Substitutions in a minibinder against a Colletotrichum class-III aminotransferase

The surface this binder covers is a patchwork of helices, strands and loops on a class-III aminotransferase from Colletotrichum. It offers hydrophobic side chains, exposed backbone groups and a scattering of charges.

The target sequence, possibly one domain of the enzyme: MAGMLINHRVADALKKGSGSFSHGHTYQGHPVGCAAALEVQRIIREEDLVANVRKQGALLEKRLRYYLDDNPHVGNIRGKGLFWGIEFVMDRLTKEPFPRFEDIANKTYLIGFNDFGISLYPGMGTKDGVLGDHVLLAPAYTSTSEEIEEIASRTRDTVFQVFESIGTATRG

The starting 72-residue minibinder: HHHYLGFSRKDMLANIVLLYLADEVDPEEVEEFSGYIKGMDEEFQERFRELLEAVKNGPEAARAFLARVASS

Nothing here has been made or assayed; all structures and binding effects are computed predictions.

At the start, the binder's N-terminal loop lies along target G117 to S119, its first helix crosses L82 and Y141, its second helix meets F83, and its fourth reaches E46. Each design is made from the incumbent, the best so far, and compared with it.

1. L18E reduces predicted binding. In the binder's first helix, L18 sits against target L49, V53 and Y141, whereas the glutamate version cannot be placed reliably on the target. The likely reason is that a carboxylate would have to shed water to enter this hydrophobic patch. L18 stays.

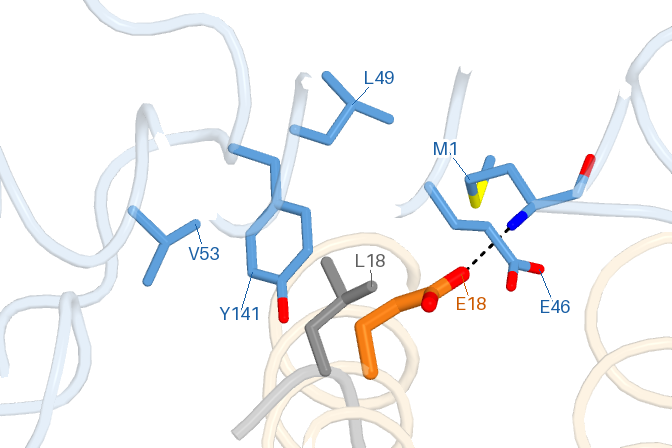
L18E, with the old side chain in gray, the new one in orange, and target residues including L49, V53 and Y141 in blue. In every panel, a dashed line is a polar contact in that particular model; the text goes by what most predictions agree on, which may be fewer bonds.

2. F33L leaves predicted binding essentially unchanged. Leucine in the second helix touches target F83 just as phenylalanine does, and binder F7 picks up target Y121. An aromatic ring seems dispensable for the F83 contact, but the incumbent stands.

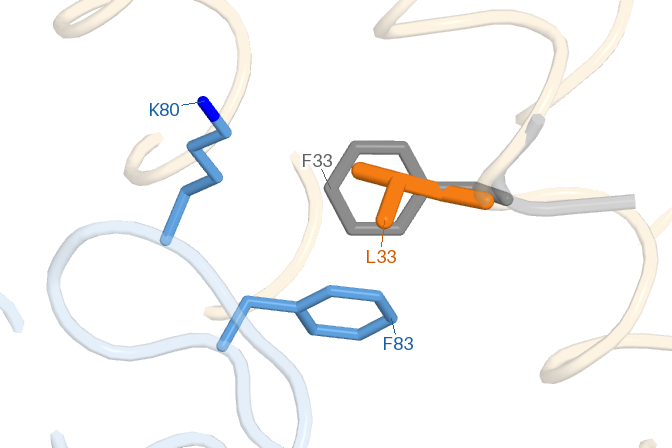
F33L beside target K80 and F83.

3. F7M/R63M underperforms in silico. Binder F7, in the N-terminal loop, spans target S119, L120, L137, A138, P139 and I151; methionine keeps only A138 and P139 of these and adds Y121. In the fourth helix, M63 gives up the salt bridge to target E46 and touches V10 and A13 instead. The whole binder shifts, and either substitution could be responsible. Neither is kept.

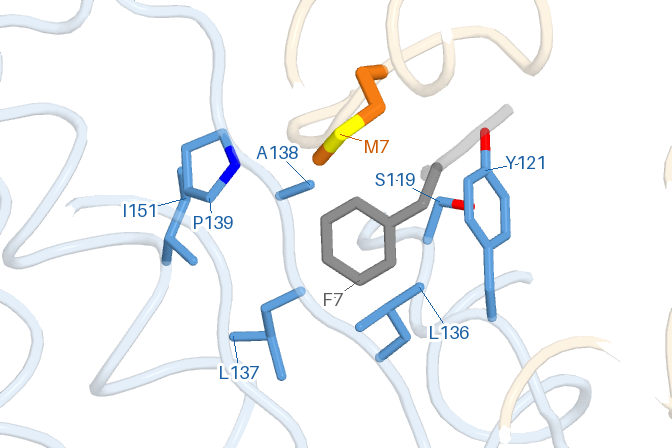
F7M among target residues including Y121, L137, A138, P139 and I151.

4. F7E is a poorer predicted binder. Glutamate hydrogen-bonds to target S119 and touches Y121, but abandons L120, L137, A138, P139 and I151. The new polar contacts apparently cannot repay the lost hydrophobic burial, so F7 remains.

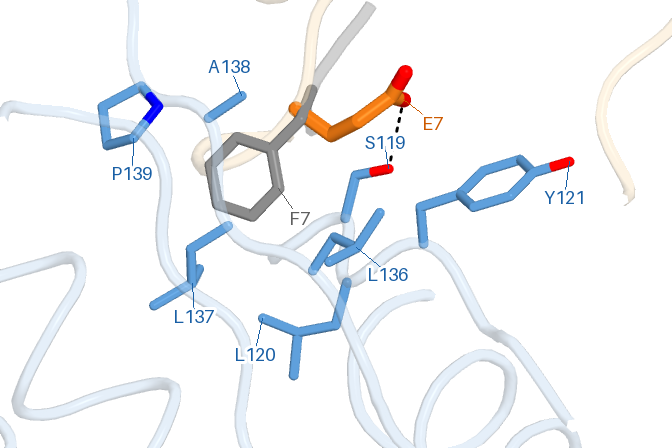
F7E with target S119 to Y121 and L136 to P139.

5. F33M/E60D makes no appreciable difference to predicted binding. Methionine preserves the contact with target F83, again suggesting a tolerant position. Binder E60, in the fourth helix, only grazes target R42, so little is lost when the shorter aspartate makes no lasting contact. The incumbent is retained.

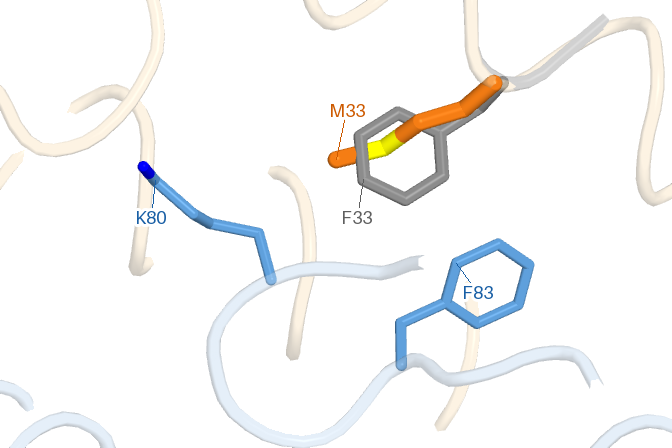
F33M next to target K80 and F83.

6. G6F/E24K is predicted to bind worse, and no dependable bound arrangement emerges. Binder loop residue E24 forms a salt bridge with target R54, which lysine would turn into a repulsion. G6 only brushes target S119, but phenylalanine there could crowd the loop or restrict its backbone. The two effects cannot be separated, and both substitutions are dropped.

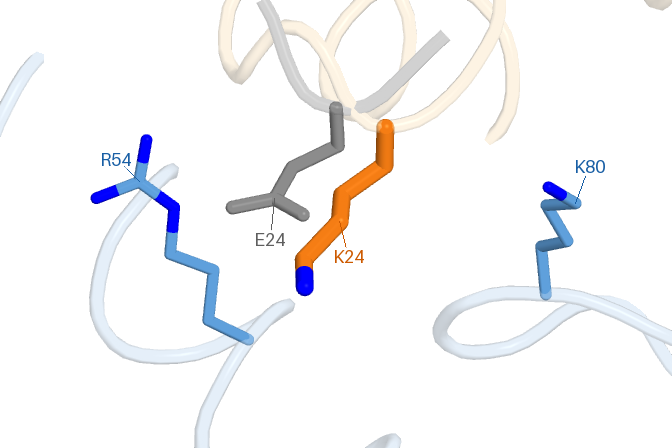
E24K near target R54 and K80.

7. F7L/L19E is expected to hurt binding. Leucine keeps only target L137 and A138 from the broad footprint of F7. In the first helix, E19 retains the K80 and G81 contacts of L19, adds V53, and hydrogen-bonds to the backbone of target G81 and L82, while binder A22 loses target V50. Weaker packing at position 7 would fit the earlier designs, though the glutamate may also cost something. The pair is discarded.

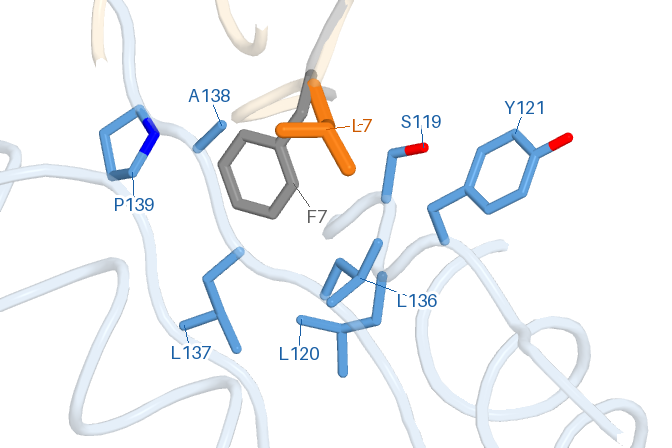
F7L with target residues including S119, L120, L137, A138 and P139.

8. D11N/A70L improves predicted binding by a large margin. In the first helix, D11 touches only target A140, while asparagine lies along A138, P139, A140 and Y141; a neutral amide probably settles against this loop more easily than a carboxylate. In the fourth helix, A70 has no persistent contact, but leucine reaches target L49 and Y141, joining binder L18 on the hydrophobic patch. The N-terminal loop also rearranges its backbone hydrogen bonds. Neither substitution is tested alone, and the pair becomes the incumbent.

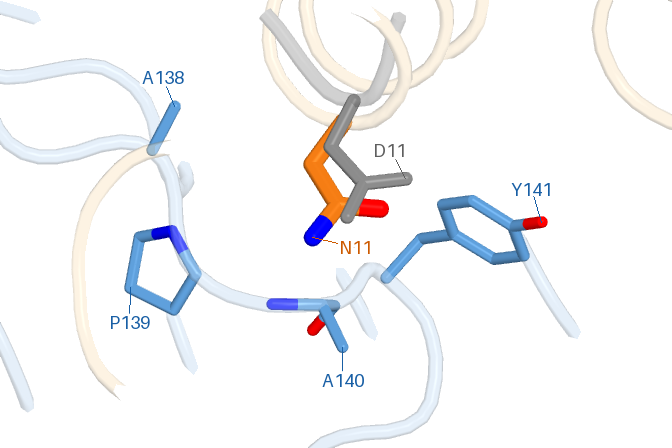
D11N against target A138, P139, A140 and Y141.

9. With R9Y/M12W, predicted binding is greatly reduced. Both sit in the binder's first helix. Y9 keeps the arginine's hydrogen bond to target Y121 and adds packing, and W12 adds A138 to the methionine's F83 contact. Along that helix, however, N11 loses target A138, I16 loses F83 and L18 loses V53. The bulky rings may unseat the helix, a cost that new contacts elsewhere do not appear to offset. R9 and M12 stay.

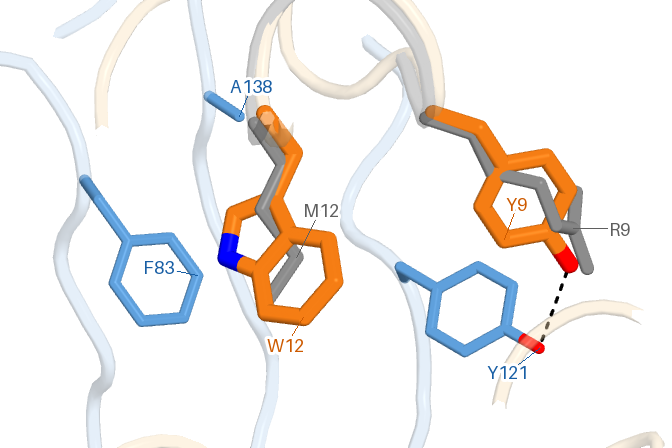
R9Y/M12W with target F83, Y121 and A138.

10. F33Y outperforms the incumbent in silico and replaces it. Tyrosine rests against target F83 as phenylalanine does, with no hydrogen bond to the target evident for its hydroxyl. Binder E29 gains a salt bridge to target K80, and binder L19 loses G81. A small adjustment of the second helix may be behind the gain, since the contact at position 33 does not explain it.

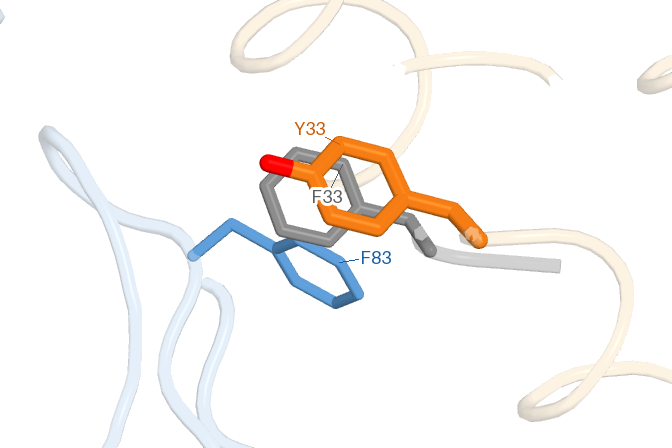
F33Y beside target F83.

11. L19A/M40A is a better predicted binder and becomes the incumbent. Binder L19 gives up target K80, and loop residue M40 nearly lets go of Y121; the alanines only skim V53 and Y121, respectively. Meanwhile the N-terminal loop resettles: H2 hydrogen-bonds through its backbone to target R154 and H3 meets F113 and G117, while L5 and F7 lose some contacts. Less bulk may let the binder seat differently, but neither alanine can be credited alone.

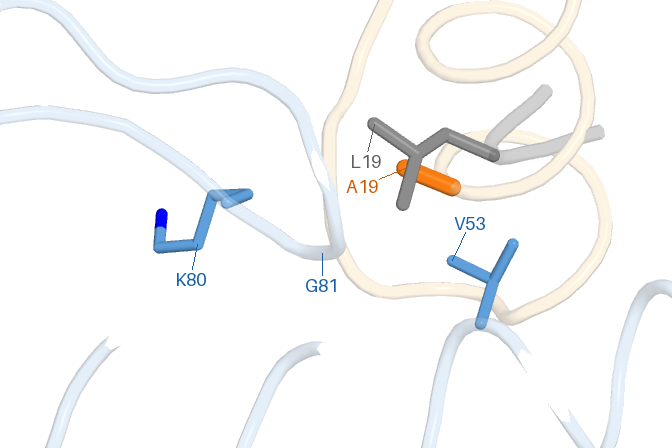
L19A near target V53, K80 and G81.

12. L5F leaves predicted binding about where it is. Binder L5, well engaged in the starting design, by now makes only glancing contact with target S119 and P139, and phenylalanine does the same. The ring seems to find nothing to fill, so leucine stays.

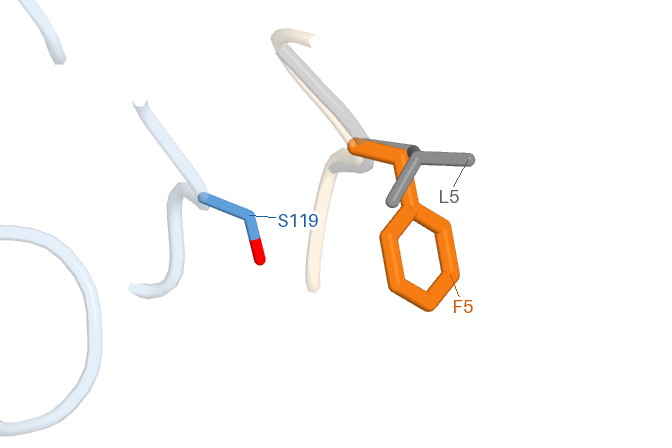
L5F next to target S119.

13. N11V is predicted to bind worse. In the incumbent, N11 hydrogen-bonds to the backbone of target A138 and lies against A138, P139 and Y141. Valine keeps the packing with A138 and Y141 but loses P139 and the hydrogen bond. Binder H3 also loses a hydrogen bond to target S119, and L70 leaves L49. Together with the aspartate comparison, this suggests that the position suits a neutral hydrogen-bond donor. N11 is kept.

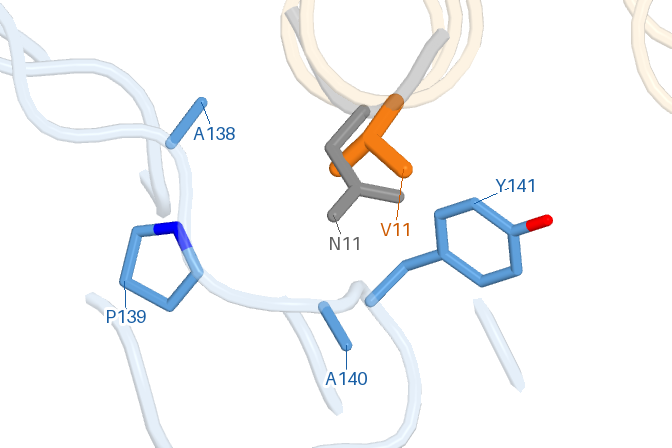
N11V against the target loop from A138 to Y141.

14. Y33F produces no clear change in predicted binding. The restored phenylalanine touches target G79 and K80 as well as F83, and binder Y36 gains target G85. The advantage of tyrosine in design 10 may therefore depend on the surrounding sequence, and the hydroxyl does not look essential. The incumbent keeps Y33.

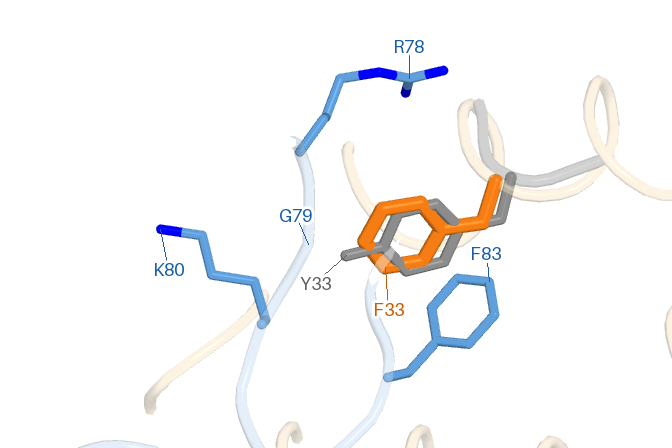
Y33F with target R78, G79, K80 and F83.

15. A22V/A40S underperforms in silico. Binder A22, in the first helix, touches target R54 and hydrogen-bonds to it through the backbone. Valine adds V50 but loses that bond, perhaps because its branched side chain distorts the local fit. S40 is as marginal to target Y121 as A40, which makes valine the likelier cause, though it is not isolated. Neither is adopted.

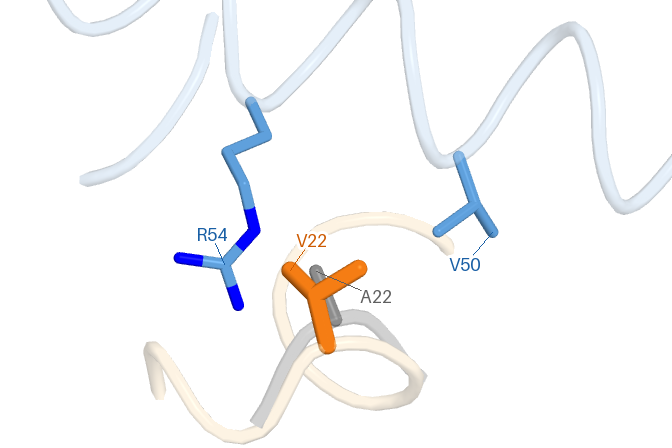
A22V beside target V50 and R54.

The best overall is design 11, which carries D11N/L19A/F33Y/M40A/A70L. It is predicted to bind far better than the start, with a confidently modelled interface.

Its sequence: HHHYLGFSRKNMLANIVLAYLADEVDPEEVEEYSGYIKGADEEFQERFRELLEAVKNGPEAARAFLARVLSS

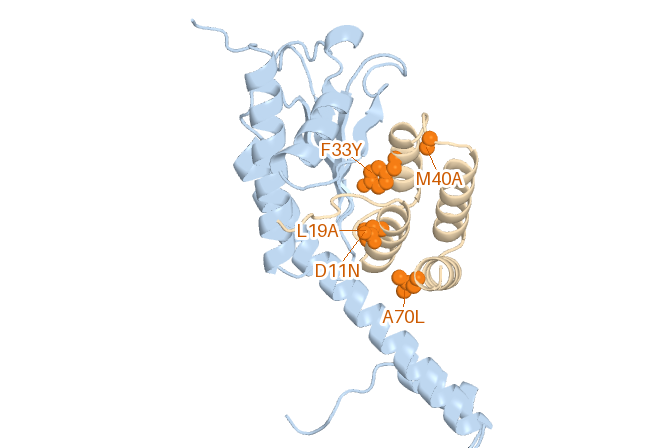
The final complex, with the target in pale blue, the binder in pale orange and the side chains that differ from the start as orange spheres.

The predictions favor hydrophobic cover over target L49, V53 and Y141, supplied by binder L18 and L70, and disfavor a carboxylate at 18. Along target A138 to Y141, they favor neutral amides that bond to the backbone, as binder N11 and N15 do. The N-terminal loop pairs with the backbone of target G117, S119 and A138 and is best left with G6 and F7: every design replacing either fares worse, although only F7E is tested alone.

Target F83 accepts aromatic or aliphatic partners at binder position 33, with Y36 alongside hydrogen-bonding to target R78 and E87. Binder E29 and R63 complement target K80 and E46 in the final model. Small side chains appear to suit binder positions 19, 22 and 40. Judging from paired substitutions, the predictions also argue against bulky rings at binder 9 and 12 together, and against a positive charge at 24, near target R54 and K80.